A nanobody against a fungal endoribonuclease L-PSP, one round at a time

The most distinctive residue of this site is a lysine on one of the target's helices, which the starting binder surrounds with aromatic, polar and acidic side chains. The target is endoribonuclease L-PSP from Agaricomycetes, and the binder is a 121-residue nanobody. All structures and binding changes here come from computation, and none has been observed in an experiment.

Target sequence: MASVQKINSDENPKHTHILSHATKVPGLIFLSGQTPVGQDGKVVAGGIKEHTAQCITNLGNVLKAAGSSWENVVKVNVYLKNMDDFGSMNEVYEKLLPAPKPARTCIQAAKLPNDVDVEIEAIAAY

Starting nanobody: QVQLVESGGGLVQAGGSLRLSCAASGFNFTDNLMWWYRQAPGKEREWVAAISYDGGSTWYADSVKGRFTISRDNAKNTVYLQMNSLKPEDTAVYYCNVLVDTRRGRVYDYWGQGTQVTVSA

Computed backbone of the complex, before any changes:
Amino acid sequence: MASVQKINSDENPKHTHILSHATKVPGLIFLSGQTPVGQDGKVVAGGIKEHTAQCITNLGNVLKAAGSSWENVVKVNVYLKNMDDFGSMNEVYEKLLPAPKPARTCIQAAKLPNDVDVEIEAIAAY
Amino acid sequence: QVQLVESGGGLVQAGGSLRLSCAASGFNFTDNLMWWYRQAPGKEREWVAAISYDGGSTWYADSVKGRFTISRDNAKNTVYLQMNSLKPEDTAVYYCNVLVDTRRGRVYDYWGQGTQVTVSA
């Protein structure tokens, strides 16, 4: 019935046995959450600022592979290990995302994969 | 007092190269992620590149990937931007930038004065 494309970026680590980086339907793209891993699958060095930058970069890679961009993102969910990182996360988020910003929710999660300090997911138009 | 001083800008023909430097003082340079931004006349300031505190990770805007390289020398408190294959569209004032956490949990955003890069056709 509905056209559904499964999309993965070669710029990010793949886990195709359990997820695609994004799924694309008419009008909308749903992106899997990204943790702050580099291409080697390891969490990049540093703290919340570096990790936020990497999550945003990883989502950008998937958006590009899906034929979209940050300007077309309609919703972001940010998951923090510790809400005390909210200020530092926001400063990087503000610098890297284009204005005007998409709708957003930010919550503190009980635990994230590999005990990371941030994970970010998005929904985009195209 | 936080100071960021950019240098190395100039006039260059398309296809050429420049290396920008940013000398930093007044904060713990080796604890901080460093940023490059640029602003063309009549345009909003845009992000160009960033580098992790130890230089192990780098991030780039799509418009400069493969052409620009950010690096740092923590012994000299200096961040660099190597700009290769320059295009007229790269013409802008280039700014060094840092976000500094204070001991009281506040985050401050500091900018240098900028250095002009002009790329002629």
């Amino acid at each position: 019935m509905a056209s559904v494309q499964k999309i993965n970026s070669d710029e990010n680590p793949k886990h195709t046995h359990i997820l695609s980086h994004a799924t694309k339907v008419p009008g909308l793209i749903f992106l899997s959450g990204q943790t702050p891993v580099g291409q080697d699958g390891k969490v990049v060095a540093g703290g919340i600022k570096e990790h936020t930058a990497q999550c945003i970069t990883n989502l950008g890679n998937v958006l590009k592979a899906a034929g979209s961009s940050w300007e077309n993102v309609v919703k972001v969910n940010v998951y923090l290990k510790n809400m005390d990182d909210f200020g530092s996360m926001n400063e990087v988020y503000e610098k890297l995302l284009p204005a005007p910003k998409p709708a957003r929710t930010c919550i503190q999660a009980a635990k994230l994969p590999n005990d990371v300090d941030v994970e970010i997911e998005a929904i985009a138009a195209y | 007092q936080v100071q960021l001083v950019e240098s190395g800008g100039g006039l260059v023909q398309a296809g050429g190269s420049l290396r920008l430097s940013c000398a930093a003082s007044g904060f713990n340079f080796t604890d901080n992620l460093m940023w490059w931004y640029r602003q063309a006349p009549g345009k909003e300031r845009e992000w160009v590149a960033a580098i992790s505190y130890d230089g192990g990770s780098t991030w780039y805007a799509d418009s400069v990937k493969g052409r620009f390289t950010i690096s740092r020398d923590n012994a000299k408190n200096t961040v660099y931007l190597q700009m290769n294959s320059l295009k007229p569209e790269d013409t802008a004032v280039y700014y060094c930038n840092v976000l500094v956490d204070t001991r009281r949990g506040r985050v401050y955003d500091y900018w240098g004065q900028g250095t002009q890069v002009t790329v002629s056709a």

Numbering runs sequentially along each chain and follows no antibody scheme. The lysine in question is the target's Lys95. The binder's framework Tyr37 hydrogen bonds to its backbone, while in CDR3, Asn97 hydrogen bonds to it and Asp109 forms a salt bridge. Nearby, the binder's Trp35 and Trp47 cover a hydrophobic patch around the target's Leu96. On another helix, the target's Lys49 and Glu50 meet residues from CDR1, CDR2 and CDR3.

Each round makes a pair of substitutions in the baseline, meaning the best design so far, and is compared with it. Substitutions are always in the binder.

Round 1 changes Leu99 to Lys and Asp101 to Tyr, both in CDR3, and the design ranks worse. In the baseline, Leu99 lies against the target's Glu91 and Lys95 and makes a backbone hydrogen bond to Lys49. Asp101 forms a salt bridge with that same Lys49 and hydrogen bonds to the target's Ser88. The variant has no reliable pose, but removing an acid and adding a base plausibly suits these lysines poorly.

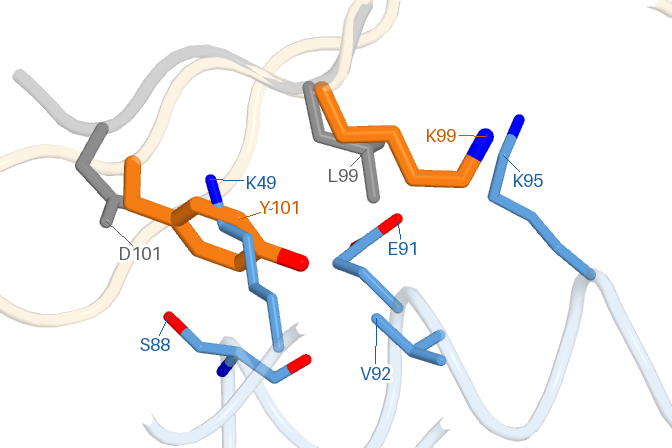
Asp101 to Tyr and Leu99 to Lys, overlaid on the earlier pose near the target's Lys49, Ser88, Glu91 and Lys95, with old side chains gray, new ones orange and target residues blue. Each close-up shows one of several predicted models, with close polar atoms joined by dashes; only those that persist from model to model count as bonds in the text.

Round 2 combines Ser57 to Leu in CDR2 with Asp101 to Ser, and predicted affinity is lower. Ser57 only grazes the target's loop residues Val44 and Ala45. The variant's placement is uncertain, though serine at 101 cannot replace the charge pairing with the target's Lys49.

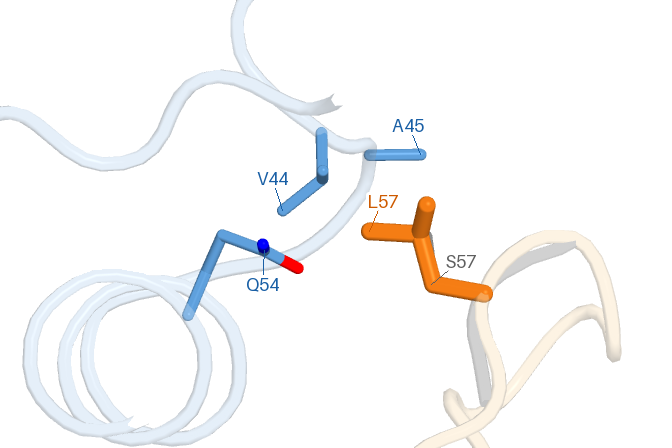
Ser57 to Leu, overlaid on the earlier pose beside the target's Val44, Ala45 and Gln54.

In round 3, Leu99 to Val and Val107 to Ile have a negative predicted effect. Both original CDR3 residues rest on the target's Glu91, and no dependable pose shows what their replacements do. Hydrophobic character is preserved, so shape may be the issue: valine is shorter than leucine and branches closer to the backbone.

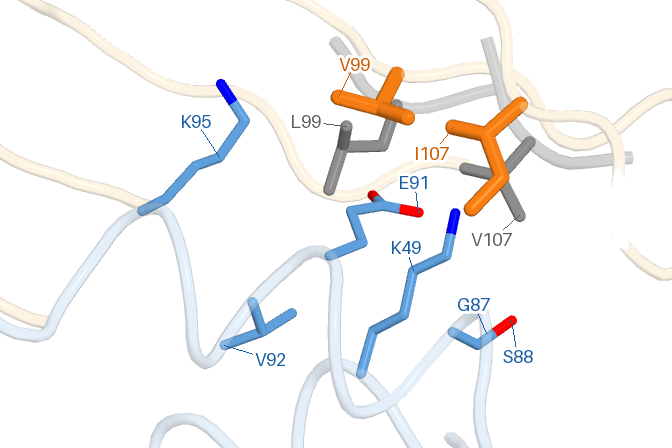
Leu99 to Val and Val107 to Ile, with the target's Lys49, Glu91, Val92 and Lys95.

Round 4 brings Ser57 to Thr and, in CDR3, Arg103 to Pro, and predicted affinity rises sharply. Threonine adds a methyl group and now packs against the target's Val44, which serine merely brushed. Position 103 has no lasting target contact either way, although proline could stiffen the loop. The small added contact hardly explains so large a gain, and the credit cannot be divided. Both substitutions enter the baseline.

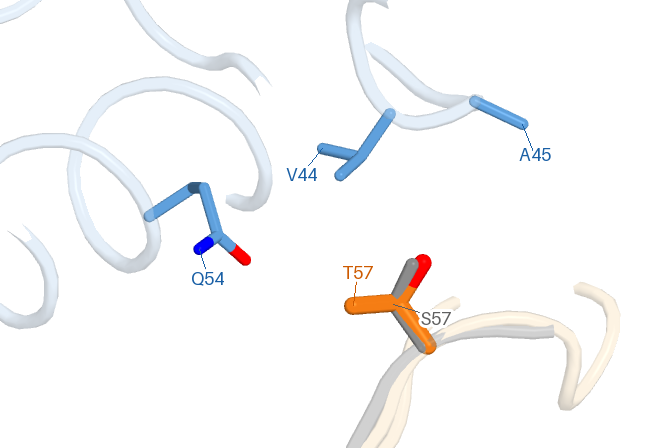
Ser57 to Thr, with the target's Val44, Ala45 and Gln54.

With Asp54 to Gly in CDR2 and Asp101 to Asn, round 5 ranks far worse. The binder's Asp54 had only a glancing contact with the target's Ala45, and the variant cannot be placed with confidence. Asparagine keeps roughly the shape of Asp101 but lacks the charge for a salt bridge to the target's Lys49, a likely cost. Glycine may also loosen CDR2.

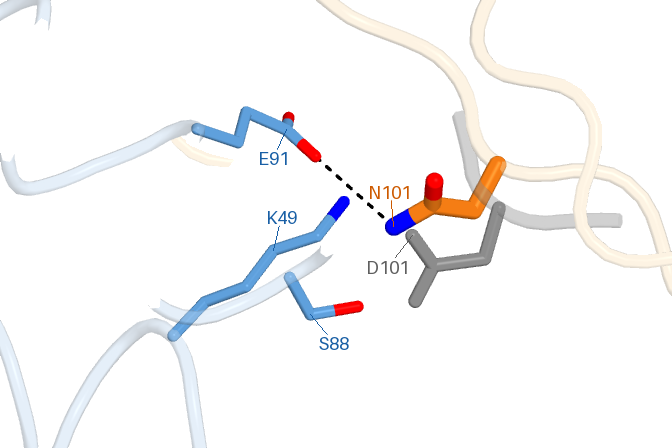
Asp101 to Asn, with the target's Lys49, Ser88 and Glu91.

Round 6 changes Tyr53 to Ser in CDR2 and Asn97 to Ser, and the predicted effect is positive. Position 53 gives up its ring's contact with the target's Ala45 and Gly46, keeps its backbone hydrogen bond to Glu50, and adds a side-chain hydrogen bond to that glutamate. Ser97 still hydrogen bonds to the target's Lys95, and the neighbouring Leu99 now reaches the target's Val92. The smaller side chains may let the surfaces settle closer. Both serines are carried forward.

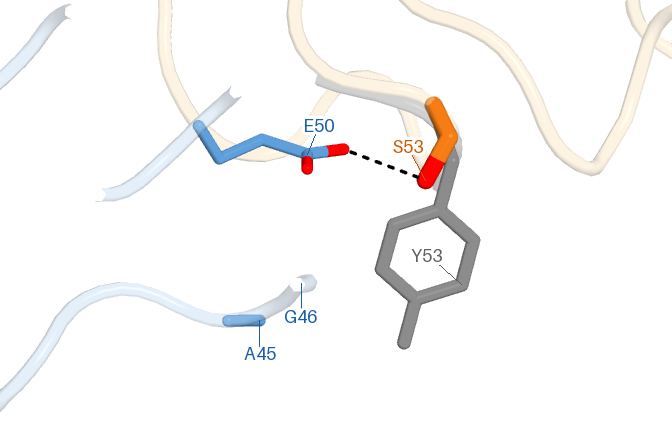
Tyr53 to Ser, with the target's Ala45, Gly46 and Glu50.

For round 7, Leu33 to Ser in CDR1 and Ser97 to Gly give a much lower predicted affinity. Leu33 normally lies against the target's Lys49 and Glu50, whose carbon stems offer nonpolar surface despite their charged tips. No trustworthy pose emerges, but serine would cover little of that surface, and glycine has no hydroxyl to offer the target's Lys95.

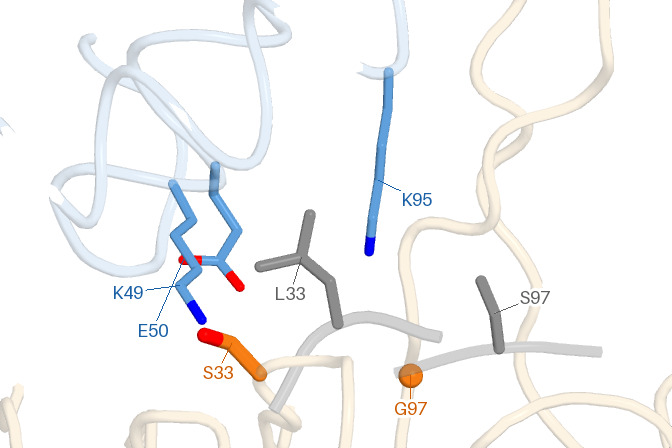
Leu33 to Ser and Ser97 to Gly, with the target's Lys49, Glu50 and Lys95.

Round 8 pairs Asn28 to Thr in CDR1 with Ser97 to Asn, and predicted affinity falls steeply. Neither residue at 28 makes steady contact with the target. The restored Asn97 still hydrogen bonds to the target's Lys95, yet Leu99 loses the contact with Val92 that appeared in round 6. This suggests that a small residue at 97 helps its neighbour pack, though an indirect effect of Thr28 remains possible.

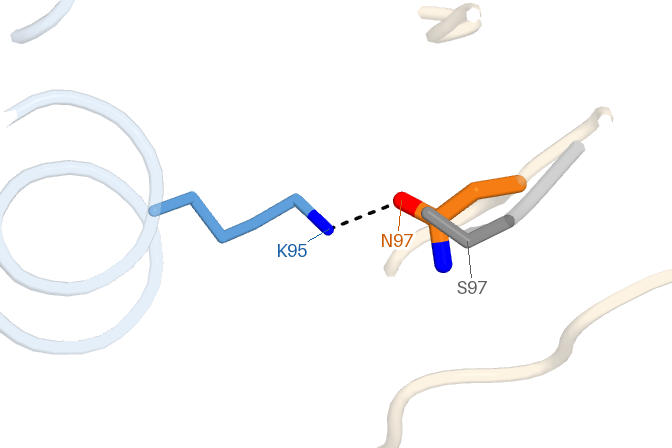
Ser97 to Asn, with the target's Lys95.

Ser53 to Arg and Asp101 to Glu make up round 9, where the predicted effect is strongly negative. Arg53 trades serine's hydrogen bonds to the target's Glu50 for a salt bridge, and the framework's Asp62 gains packing on the target's Lys64. However, Glu101 holds no steady contact, and Leu99 loses both its backbone bond to the target's Lys49 and its contact with Val92. The new charge pair apparently cannot make up for a dislodged CDR3.

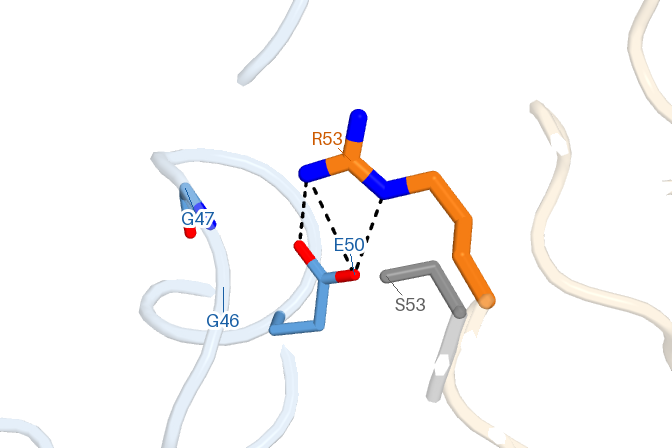
Ser53 to Arg, with the target's Gly46, Gly47 and Glu50.

Round 10 tries Trp35 to Glu in CDR1 with Thr57 to Ile, and it ranks much worse. Trp35 spans the target's Val92, Lys95 and Leu96, whereas the binder's Thr57 only skims Val44 and Gln54 in the current baseline. The new pose is unresolved. Putting a charge where a large ring covered hydrophobic surface seems the likelier problem.

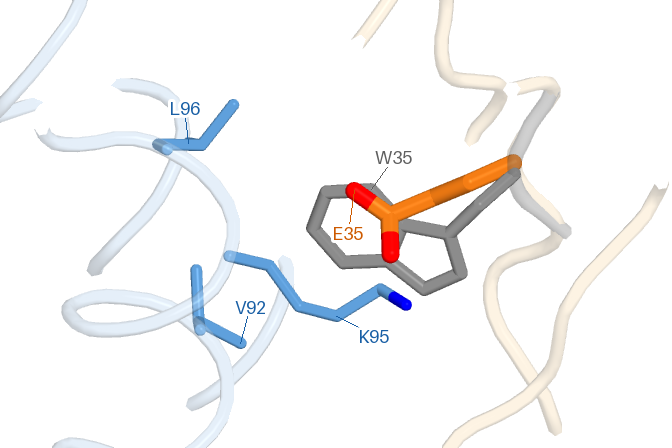
Trp35 to Glu, overlaid on the earlier pose at the target's Val92, Lys95 and Leu96.

In round 11, Leu33 to Met and Ser52 to His leave predicted affinity far lower. Ser52, in CDR2, sits against the target's Glu50, as does Leu33. With no reliable pose, one can only infer that a ring crowds this spot or that flexible methionine fits less well than leucine.

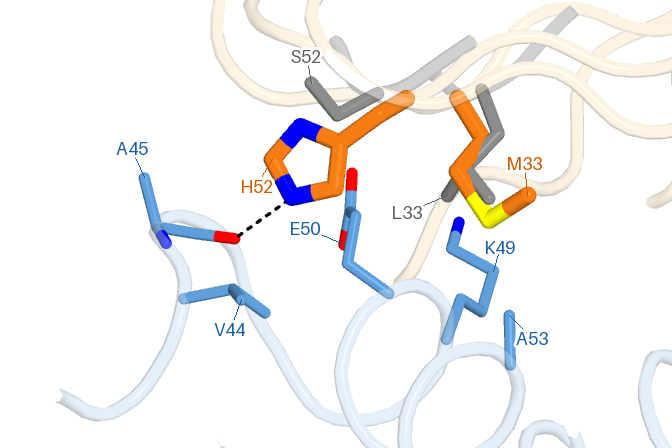
Leu33 to Met and Ser52 to His, with the target's Val44, Lys49, Glu50 and Ala53.

Round 12 introduces Leu33 to Ile and Ser97 to Pro, and predicted affinity drops a long way. The variant's binding geometry is unclear. Isoleucine's different branching could alter the fit against the target's Lys49 and Glu50. Proline cannot donate serine's hydrogen bond or offer its hydroxyl to Lys95, and it may distort the base of CDR3.

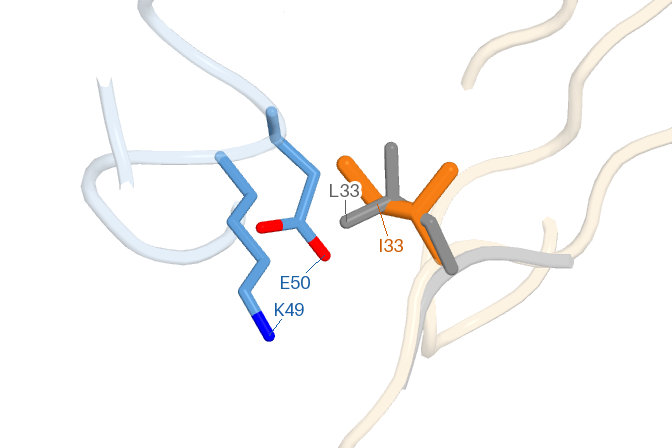
Leu33 to Ile, overlaid on the earlier pose beside the target's Lys49 and Glu50.

Asn32 to Asp in CDR1 and Ser52 to Lys follow in round 13, with a large negative predicted effect. Asn32 had been just within reach of the target's Lys49, and Ser52 lay against Glu50. Both new charges look complementary on paper, yet no convincing pose results. Lysine may be too bulky for position 52, as histidine may have been.

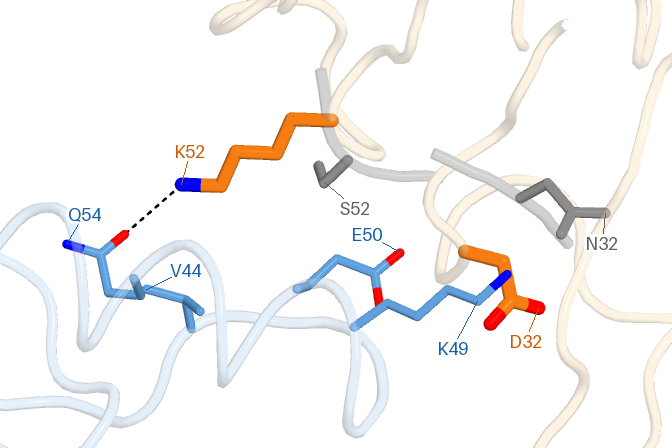
Ser52 to Lys and Asn32 to Asp, with the target's Val44, Lys49, Glu50 and Gln54.

Round 14, with Leu33 to Thr and Ser97 to Arg, ranks far worse. Again the variant has no settled placement. Threonine offers less nonpolar surface to the target's Lys49 and Glu50, and arginine would put a long, positive side chain where a small hydroxyl met the target's Lys95.

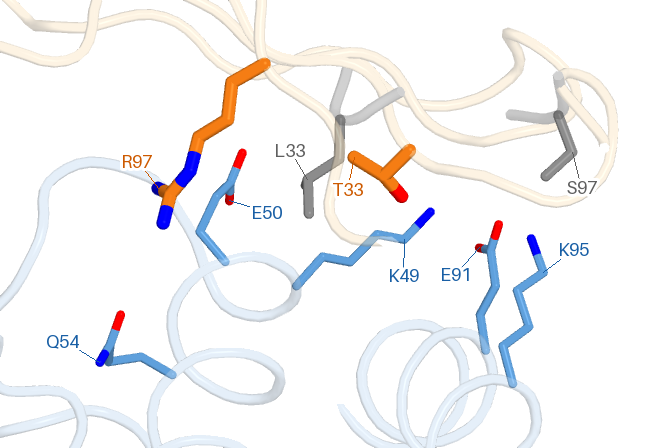
Leu33 to Thr and Ser97 to Arg, with the target's Lys49, Glu50, Glu91 and Lys95.

Round 15 changes Asp101 to Asn and Val107 to Asn, and predicted affinity is much lower. Asn107 still rests on the target's Glu91. Asn101, though, loses the salt bridge to Lys49 and the hydrogen bond to Ser88, keeping only faint contact with Lys49 and Glu91. Leu99 also lets go of the target's Lys49 backbone-bond partner and Val92, as in round 9. That shared pattern suggests Asp101 holds the surrounding loop in place.

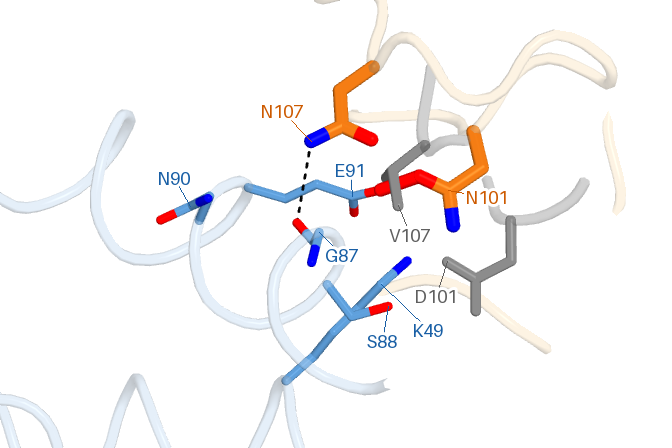
Val107 to Asn and Asp101 to Asn, with the target's Lys49, Ser88 and Glu91.

In round 16, Thr30 to Ser and Asn32 to Glu, both in CDR1, raise predicted affinity. Position 30 stays out of steady contact. Glu32, longer than asparagine and negatively charged, turns a marginal contact with the target's Lys49 into a salt bridge, so that lysine now has an acid from CDR1 as well as CDR3. This is the likeliest source of the gain, and both substitutions join the baseline.

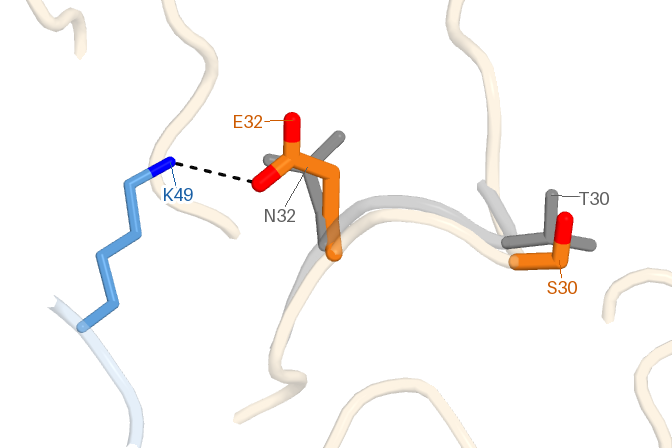
Asn32 to Glu and Thr30 to Ser, with the target's Lys49.

Round 17 makes Glu32 to Ser and Asp101 to Glu, and the predicted effect is heavily negative. Both original residues formed salt bridges with the target's Lys49, and the variant lacks a dependable pose. Serine removes one charge outright, while glutamate at 101 already failed to keep the contact in round 9, perhaps because of its extra length.

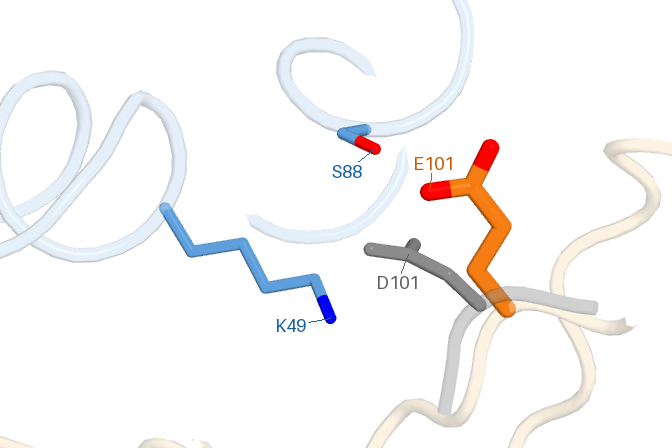
Asp101 to Glu, overlaid on the earlier pose near the target's Lys49 and Ser88.

The best design overall comes from round 16. It ranks far better than the start and has a confidently predicted interface. It carries Thr30 to Ser, Asn32 to Glu, Tyr53 to Ser, Ser57 to Thr, Asn97 to Ser and Arg103 to Pro.

Final nanobody: QVQLVESGGGLVQAGGSLRLSCAASGFNFSDELMWWYRQAPGKEREWVAAISSDGGTTWYADSVKGRFTISRDNAKNTVYLQMNSLKPEDTAVYYCSVLVDTPRGRVYDYWGQGTQVTVSA

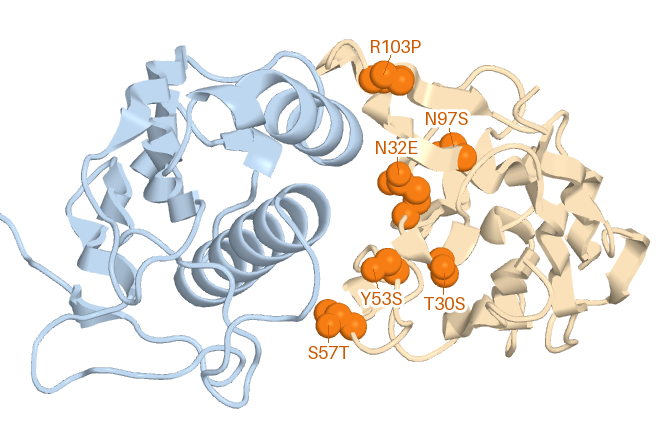
The whole final complex, with the target pale blue, the binder pale orange and side chains that differ from the start as orange spheres.

Since substitutions always came in pairs, the preference at any single position is an inference. At the target's Lys49, the predictions favor acids of suitable reach: glutamate at binder position 32 and aspartate at 101. Along the stems of Lys49 and Glu50 they favor Leu33, with small serines at 52 and 53 beside Glu50. Around the target's Glu91, Val92, Lys95 and Leu96, they favor the hydrophobic Trp35, Leu99 and Val107, with serine at 97 to bond to Lys95. The binder's Thr57 and Pro103 are worth keeping together.

The binder's Tyr37, Trp47 and Asp109 also hold the Lys95 and Leu96 region, Trp59 lies along the helix from the target's Glu50 to its Thr57, and Asp62 pairs with the target's Lys64. These were never varied, so their alternatives are untested.

The predictions argue against replacing Leu33 or Asp101, even with close relatives, and against bulk at 52, a charge at 35, or glycine, proline or larger residues at 97. They also argue against gaining a salt bridge at the expense of CDR3's fit against the target.